Client: My starting design is a 72-residue minibinder against a SKP1-like protein from Artemisia annua. How does it sit?

Target sequence: MSTIYLKSSDDQPFSMEEAAVKLSLKLKRIIEVKDRVNYFIRIDNVKGIILTKVIDYCHNHIISKDDTEVLKLFDQEFVRNVDEVSMMYLMDAAKNLEIESLYELCYPALIDKLKAKKLHEIEEMFYKEDLDQVAGICLETVLSSLDLRK

Starting design: GDDEIKRLAKIANKLFARFPGDFDVAGDIAEAILESQNLSDEDIRRLRRLFRAIRREFKEEFLEEFEDEEDD

Modelled complex:
């Protein structure tokens, strides 16, 4: 079998060539053991819109594996076309699926994108997207520590 | 100023909540944002102190989650 079938966390179906799947160390381990039993591998906590980008990354890295300049240009365009929120979700997916090269691409790209933003733009990013729903700690006592500098 | 400190503290709070258990990533992003702002040395020191305090609170909450099996 050269084709592997996946399902995203929101139940969207996908297929990948086995060579591209093996860029994920997690999925590589799964297909080496469970290849004979199940045709669909469910990917927890990765929605289809993000899994699409992961698959695109893996396919292009297999297709052009021997052409360093093509991969360099692909990676530059890949991160250029992804906004900061989606980049955070890609980092989650890369860590979940153990695709180290994707994580190593996305992390510094996210840093560069955020460093180019003004404070209000970063605030808007957190308030407009799903990130606004992320609850933190109560800051009251931590902020009061500012009065301890004498 | 104090306004910028409070705003950046809120951003750091969301970053640490967004990357639970991955405190180095959240901290590095928060630091990069801090360094890209035109802040006085005093405000930078205050923010780094705040970031450490926020990180400490998230680490304490994270450790409690690892211990919830004792309550069963």
């Amino acid at each position: 079998m050269s084709t592997i079938y996946l399902k995203s966390s929101d139940d969207q179906p996908f297929s990948m060539e086995e060579a591209a799947v093996k860029l994920s160390l997690k999925l590589k381990r799964i297909i080496e053991v469970k290849d004979r039993v199940n045709y669909f591998i469910r990917i927890d906590n990765v929605k289809g819109i993000i899994l699409t980008k992961v698959i695109d990354y893996c396919h292009n890295h297999i297709i052009s594996k021997d052409d360093t300049e093509v991969l360099k240009l692909f990676d530059q365009e890949f991160v250029r076309n992804v906004d900061e929120v989606s980049m955070m979700y890609l980092m989650d997916a890369a860590k979940n699926l153990e695709i180290e090269s994707l994580y190593e691409l996305c992390y510094p790209a996210l840093i560069d994108k955020l460093k180019a933003k003004k404070l209000h733009e970063i605030e808007e990013m957190f308030y407009k997207e799903d990130l606004d729903q992320v609850a933190g700690i109560c800051l009251e006592t931590v902020l009061s520590s500012l009065d301890l500098r004498k | 100023g104090d306004d910028e400190i409070k705003r950046l503290a809120k951003i750091a709070n969301k970053l640490f909540a967004r990357f639970p258990g991955d405190f180095d990533v959240a901290g590095d992003i928060a630091e990069a944002i801090l360094e890209s702002q035109n802040l006085s040395d005093e405000d930078i020191r205050r923010l780094r102190r705040l970031f450490r305090a926020i990180r400490r609170e998230f680490k304490e909450e994270f450790l409690e989650e690892f211990e919830d099996e004792e309550d069963d």

Consultant: Everything here, structures and binding outcomes alike, is a computer prediction rather than a measurement. The binder's first helix lies against the target's Leu119, Glu123 and Phe126, and the following loop reaches Met88 and Lys95. Its second helix runs from Tyr107 to Lys115, and its third covers Ile137 to Leu146. Throughout, residues numbered above 72 are the target's, and the rest are the binder's.

Client: Take phenylalanine in place of Arg7, methionine in place of Ile33 and tryptophan in place of Arg45. Arg7 touches Leu119 and forms a salt bridge with Glu123, Ile33 meets Leu114 and Ile122, and Arg45 has no stable partner.

Consultant: Predicted binding is much weaker. Phe7 keeps both neighbours but cannot form the salt bridge, Met33 loses Leu114, and Trp45 finds no partner. Either loss could contribute.

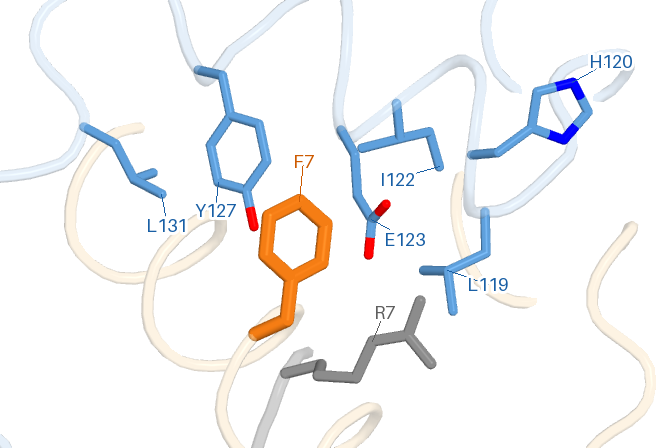
Phenylalanine in place of Arg7 near Leu119 and Glu123, with the old side chain gray, the new one orange and target residues blue. The close-ups each come from a single predicted structure, whose polar contacts are dashed; a bond that most other predictions lack is treated as absent in the text.

Client: What about leucine in place of Lys6, which grazes Leu143, and phenylalanine in place of Ile54, which rests on Ile137 and Leu139?

Consultant: That is predicted to weaken binding. Leu6 still only grazes Leu143, while Phe54 trades Ile137 for Val142. The ring may fit less well than a branched side chain.

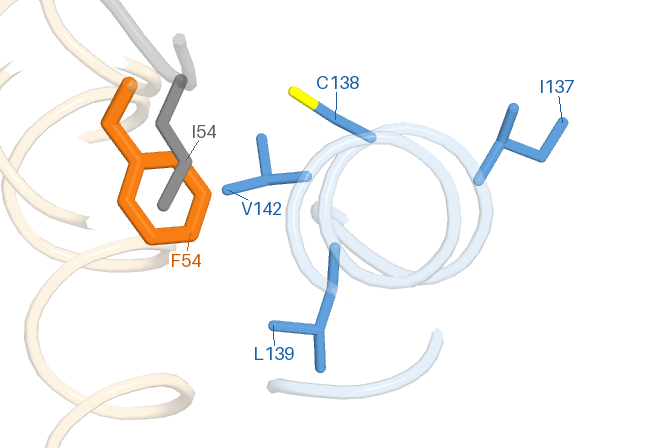
Phenylalanine in place of Ile54, with the target's Ile137, Leu139 and Val142.

Client: And phenylalanine in place of Ala17, with leucine in place of Phe19? Ala17 brushes Val134 through Gly136, and Phe19 lies against Met88 and Met91.

Consultant: Predicted binding is essentially unchanged. Phe17 makes no lasting contact, and Leu19 moves to Tyr89 and Asp92. The Arg18–Asp92 and Asp22–Lys95 salt bridges disappear, suggesting they are dispensable or that new packing compensates.

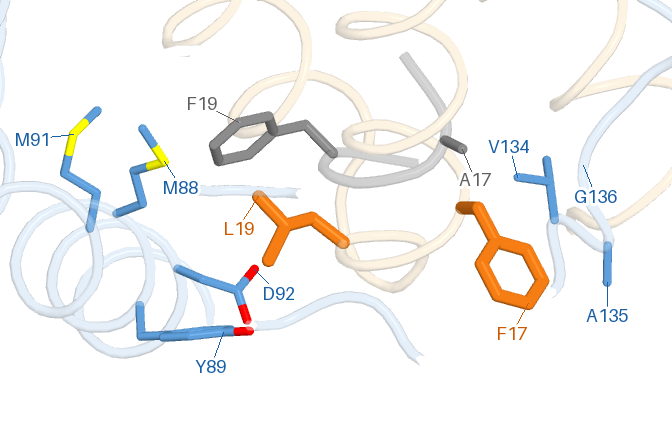
Leucine in place of Phe19 and phenylalanine in place of Ala17, with the target's Met88, Tyr89, Asp92 and Ala135.

Client: Consider methionine in place of Ile11, arginine in place of Phe19 and tryptophan in place of Ile29. Ile11 touches Ile122, Glu123 and Phe126, Phe19 the two methionines, and Ile29 Ile111.

Consultant: Predicted binding is reduced. Met11 adds Leu119, Trp29 moves to Met88 and Met91, and Arg19 pairs with Asp92 while Arg18 loses it. Asp22 also approaches Asp92, so repulsion between these acids may offset the gains.

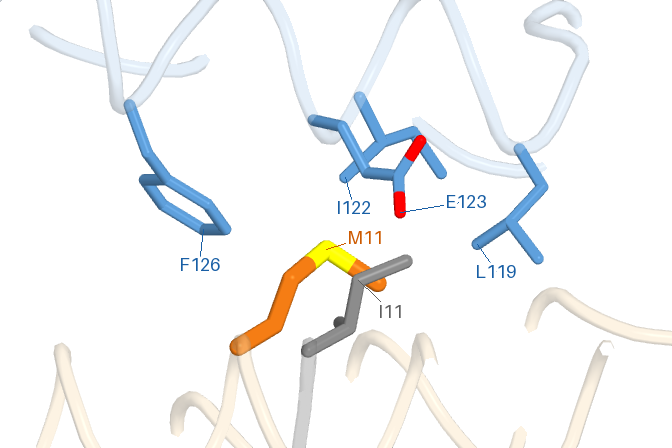
Methionine in place of Ile11, with the target's Leu119, Ile122, Glu123 and Phe126.

Client: How about lysine in place of Arg45, which is clear of the target, and leucine in place of Ala53, which skims Val142?

Consultant: Predicted binding stays about level. Lys45 remains free, and Leu53 settles against Val142, a hydrophobic contact that apparently adds little.

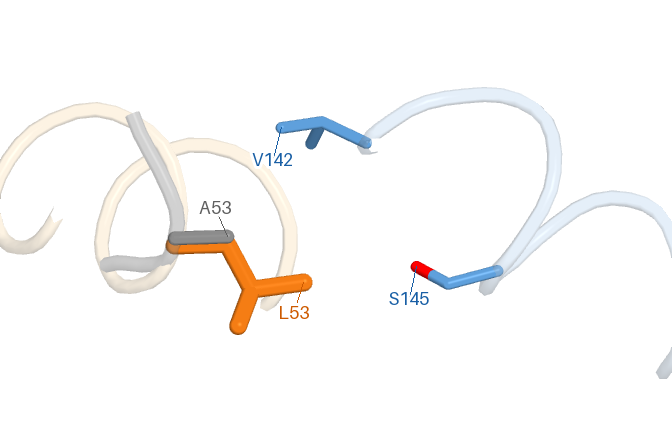
Leucine in place of Ala53, with the target's Val142 and Ser145.

Client: Suppose we have methionine in place of Lys14, glutamate in place of Asp22 and glutamate in place of Arg46. Lys14 leans on Phe126, Asp22 pairs with Lys95, and Arg46 brushes Leu146.

Consultant: Little changes in predicted binding. Met14 spreads across Glu123, Phe126 and Tyr127, Glu22 keeps the salt bridge, and Glu46 grazes Leu148. Contacts with Ile137 are lost elsewhere, perhaps cancelling any benefit.

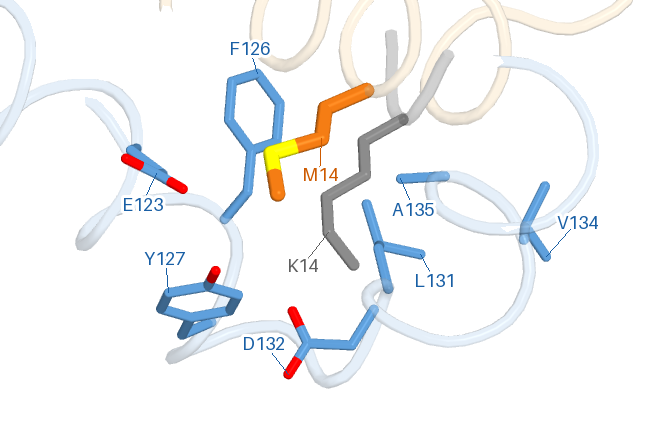
Methionine in place of Lys14, with the target's Glu123, Phe126 and Tyr127.

Client: What of glutamate in place of Lys10, alanine in place of Asn13 and isoleucine in place of Leu15? Lys10 and Asn13 touch Leu139, Asn13 also meets Gly136 and hydrogen-bonds to Ile137's backbone, and Leu15 touches Phe126.

Consultant: Predicted binding is much the same. Glu10 nears the like-charged Asp132, Ala13 rests on Ala135 without the hydrogen bond, and Ile15 keeps Phe126. Lys14's new contacts with Asp132 and Ala135 may compensate.

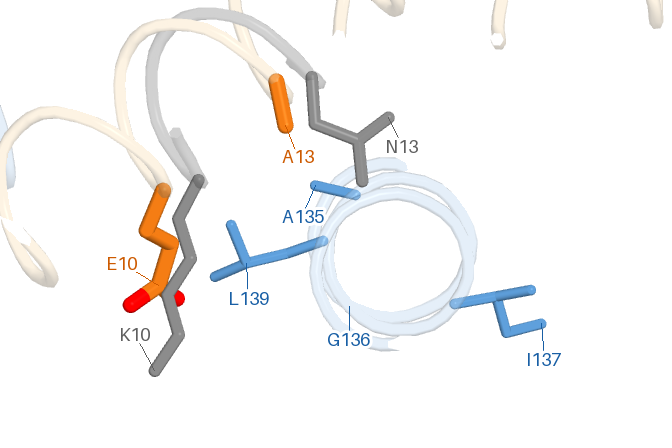
Alanine in place of Asn13 and glutamate in place of Lys10, with the target's Ala135, Ile137 and Leu139.

Client: Take serine in place of Val25 and leucine in place of Asp28. Val25 rests on Tyr107, and Asp28 hydrogen-bonds to it.

Consultant: This leaves predicted binding about where it was. Ser25 hydrogen-bonds to Tyr103 and Leu28 covers Tyr107, so the polar and hydrophobic roles seem to swap.

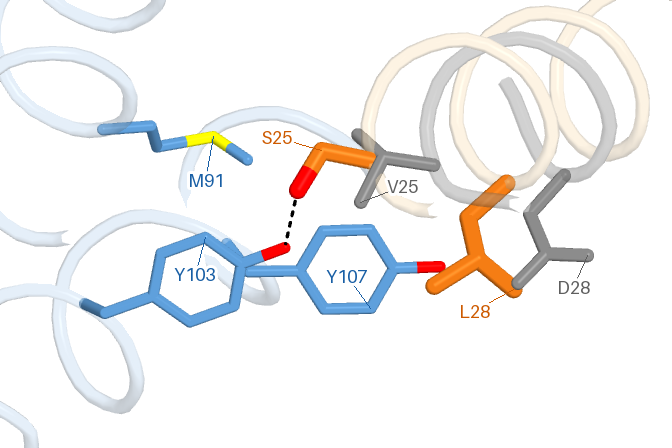
Serine in place of Val25 and leucine in place of Asp28, with the target's Tyr103 and Tyr107.

Client: And proline in place of Arg7, tryptophan in place of Ile33 and phenylalanine in place of Leu50? Arg7 pairs with Glu123, Ile33 meets Leu114 and Ile122, and Leu50 touches Val142, Leu143 and Leu146.

Consultant: Predicted binding falls sharply, and the binder cannot be placed reliably enough to describe contacts. Proline may disrupt the first helix, and the larger rings may crowd their sites.

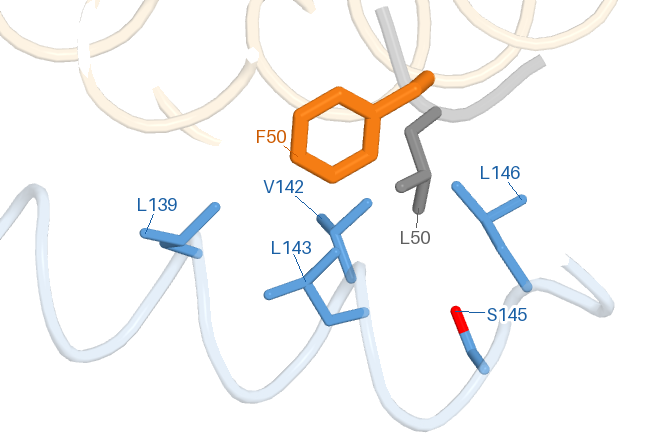
Phenylalanine in place of Leu50, with the target's Val142, Leu143 and Leu146.

Client: What about arginine in place of Asp2, which has no stable partner, and arginine in place of Lys14, which leans on Phe126?

Consultant: Predicted binding is stronger, so this mutant replaces the starting design as the current lead. Arg2 brushes Leu148 through Lys150, and Arg14 forms a salt bridge with Asp132. Arginine's reach may help, though neither mutation appears alone. Nearby, Phe19 gains Tyr89 and Asp92.

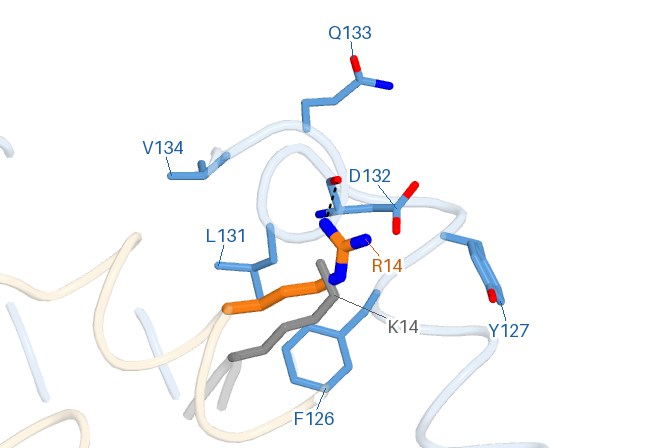
Arginine in place of Lys14, with the target's Phe126 and Asp132.

Client: On that lead, consider leucine in place of Ile29 and lysine in place of Ala53. Ile29 now touches Met88, Met91 and Leu110, and Ala53 skims Val142.

Consultant: Predicted binding hardly moves. The binder shifts, putting Leu29 against Leu110, Ile111 and Leu114, while Lys53 has no partner. One hydrophobic patch seems to substitute for another.

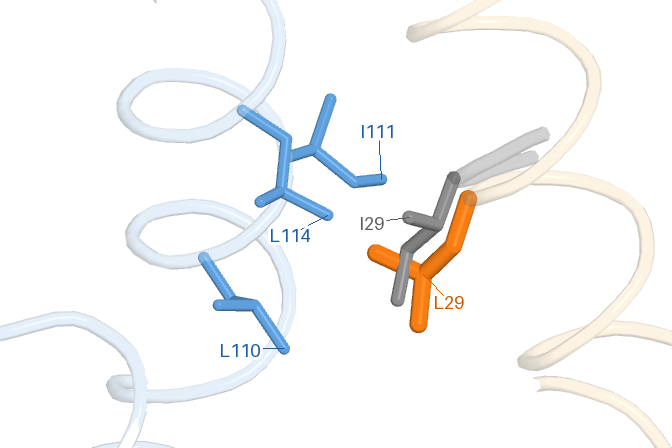
Leucine in place of Ile29 near the target's Leu110, Ile111 and Leu114, with the old binder overlaid on the new pose.

Client: How about threonine in place of Ile5, which grazes Leu148, and aspartate in place of Ala32, which sits against Tyr107 and Leu110?

Consultant: They are predicted to weaken binding greatly. Thr5 has no lasting contact, and Asp32 hydrogen-bonds to Tyr107 and touches Ile111. A charge in this hydrophobic patch is the likelier cause, though threonine could also destabilize the first helix.

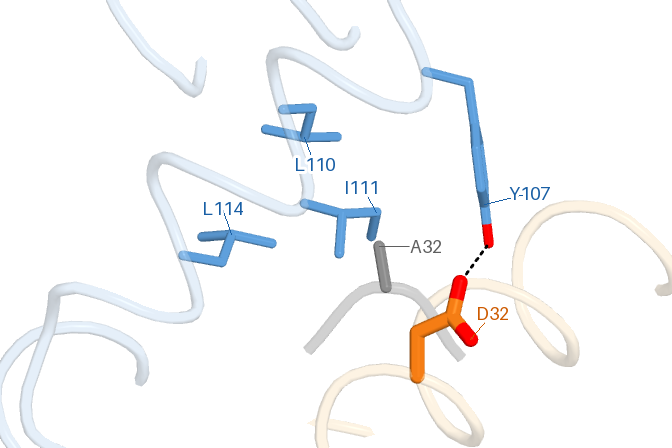
Aspartate in place of Ala32, with the target's Tyr107, Leu110 and Ile111.

Client: Suppose we have methionine in place of Ile5, asparagine in place of Asp22 and tyrosine in place of Phe62. Ile5 grazes Leu148, Asp22 now only brushes Lys95, and Phe62 is off the interface.

Consultant: Predicted binding is practically unchanged. Asn22 hydrogen-bonds to Asp92 and touches Lys95, while Met5 and Tyr62 find no partners. Position 22 appears tolerant of different polar residues.

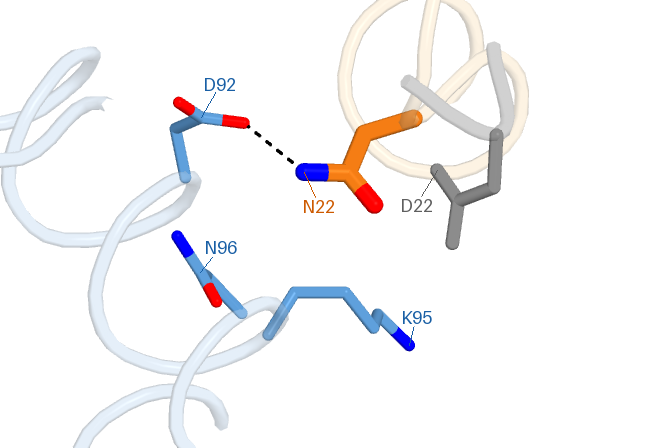
Asparagine in place of Asp22, with the target's Asp92 and Lys95.

Client: What of tyrosine in place of Arg18, asparagine in place of Val25 and tyrosine in place of Phe58? Arg18 touches Leu131, Val25 meets Met91, Asp92 and Lys95, and Phe58 covers Gly136 and Ile137.

Consultant: Predicted binding is far weaker. Tyr18 hydrogen-bonds to Tyr89 and Asn25 to Tyr103, but Asn25 loses Lys95, and both Tyr58 and Asn13 lose Gly136. Disturbed packing may outweigh the new bonds. Polarity at 25 is an incomplete explanation, since the earlier mutant tolerated serine there.

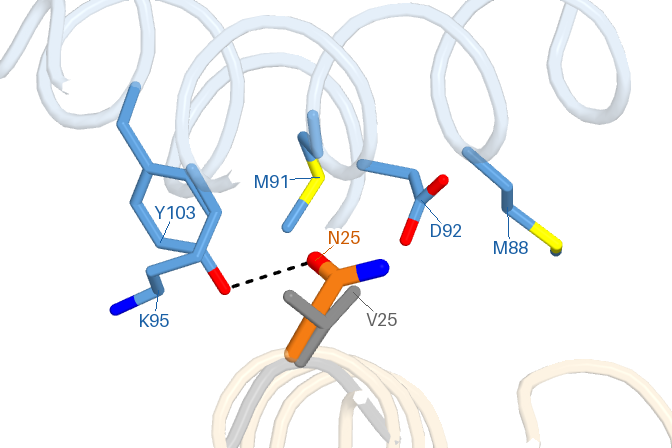
Asparagine in place of Val25, with the target's Met91, Asp92, Lys95 and Tyr103.

Client: Take alanine in place of Ser36, leucine in place of Gln37 and tyrosine in place of Phe62. Ser36 touches Leu114 and Lys115, Gln37 hydrogen-bonds to the backbone of Lys117 and Leu119, and Phe62 has no partner.

Consultant: Predicted binding is improved, making this the current lead. Ala36 keeps both neighbours, Leu37 nestles against Leu119 and Ile122, and Ala32 gains Ile111. Tyr62 stays free and featured earlier without a gain, so the more hydrophobic second helix is the probable reason.

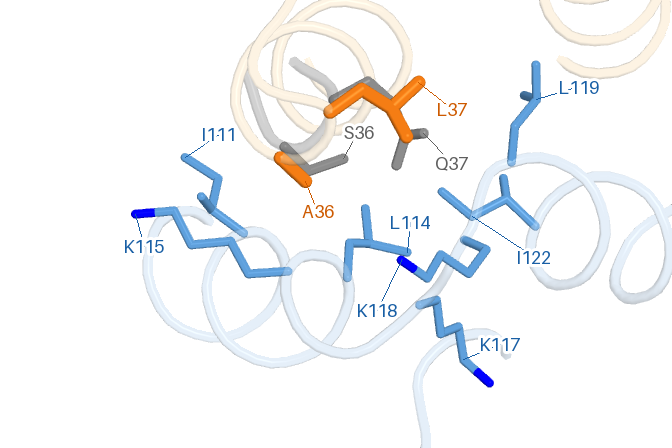
Leucine in place of Gln37 and alanine in place of Ser36, with the target's Leu114, Lys115, Leu119 and Ile122.

Client: From there, what about arginine in place of Lys6, which brushes Arg149, and glutamate in place of Lys10, which lies on Leu139?

Consultant: Predicted binding holds steady. Arg6 grazes Leu143, and Glu10 keeps Leu139, suggesting that this contact uses the side chain's carbon stem regardless of charge.

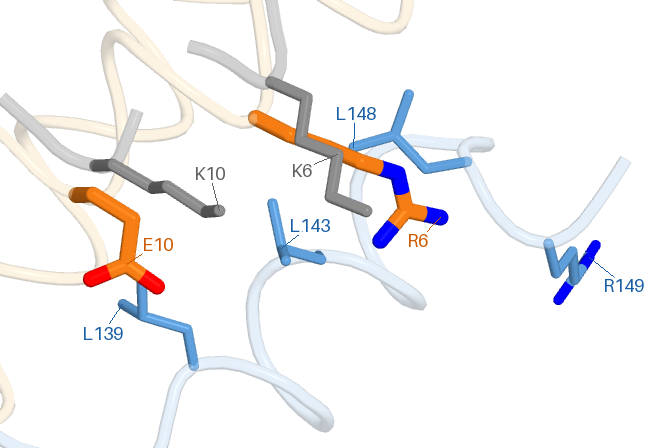
Arginine in place of Lys6 and glutamate in place of Lys10, with the target's Leu139, Leu143 and Arg149.

Client: And glutamate in place of Lys10, asparagine in place of Asp22 and isoleucine in place of Glu57? Lys10 touches Leu139, Asp22 is now unpartnered, and Glu57 meets Val142.

Consultant: There is no appreciable change in predicted binding. Glu10 loosens from Leu139, Asn22 hydrogen-bonds to Asp92, and Ile57 moves to Ile137. These exchanges seem to balance.

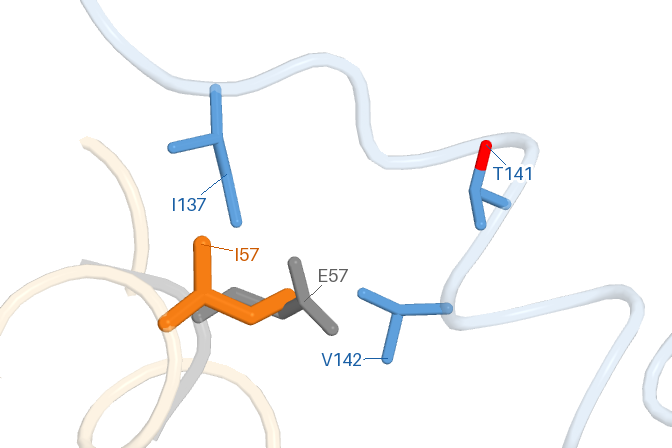
Isoleucine in place of Glu57, with the target's Ile137 and Val142.

Client: Which design comes out best?

Consultant: The current lead, carrying Arg2, Arg14, Ala36, Leu37 and Tyr62. Its predicted binding is stronger than the starting design's, and its interface is modelled with confidence. Here Arg14 rests on Phe126 without the Asp132 salt bridge, so that pairing is uncertain.

Final design: GRDEIKRLAKIANRLFARFPGDFDVAGDIAEAILEALNLSDEDIRRLRRLFRAIRREFKEEYLEEFEDEEDD

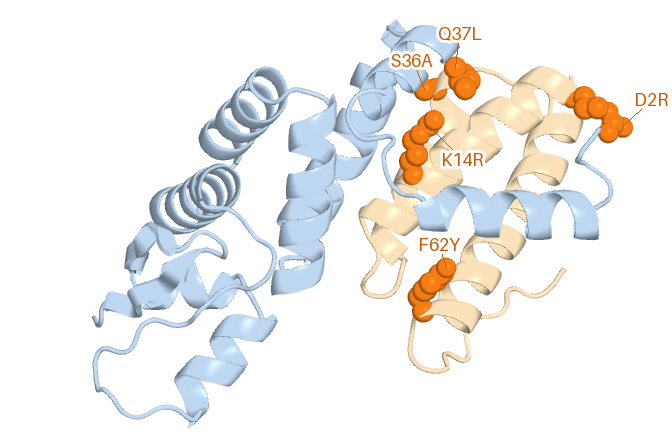
The final complex, with the target pale blue, the binder pale orange and the changed side chains as orange spheres.

Client: So what does this target want from a binder?

Consultant: The predictions favor a hydrophobic face on the binder's second helix: isoleucine or leucine at 29, small Ala32 against Tyr107, Leu110 and Ile111, Ile33 against Ile122, Ala36 against Leu114, and Leu37 against Leu119 and Ile122. On the first helix they favor Arg7 paired with Glu123, aliphatic residues at 11 and 15 against Phe126, and arginines at 2 and 14. A hydrophobic residue at 19 and Leu50 against Leu143 and Leu146 complete the packing. Positions 10, 22 and 53 look permissive.

They disfavor a charge at 32, proline in the first helix, replacing Arg7 and Ile33 together, and aromatic rings at 29, 50 or 54. Because the mutations come in groups, each preference is an inference.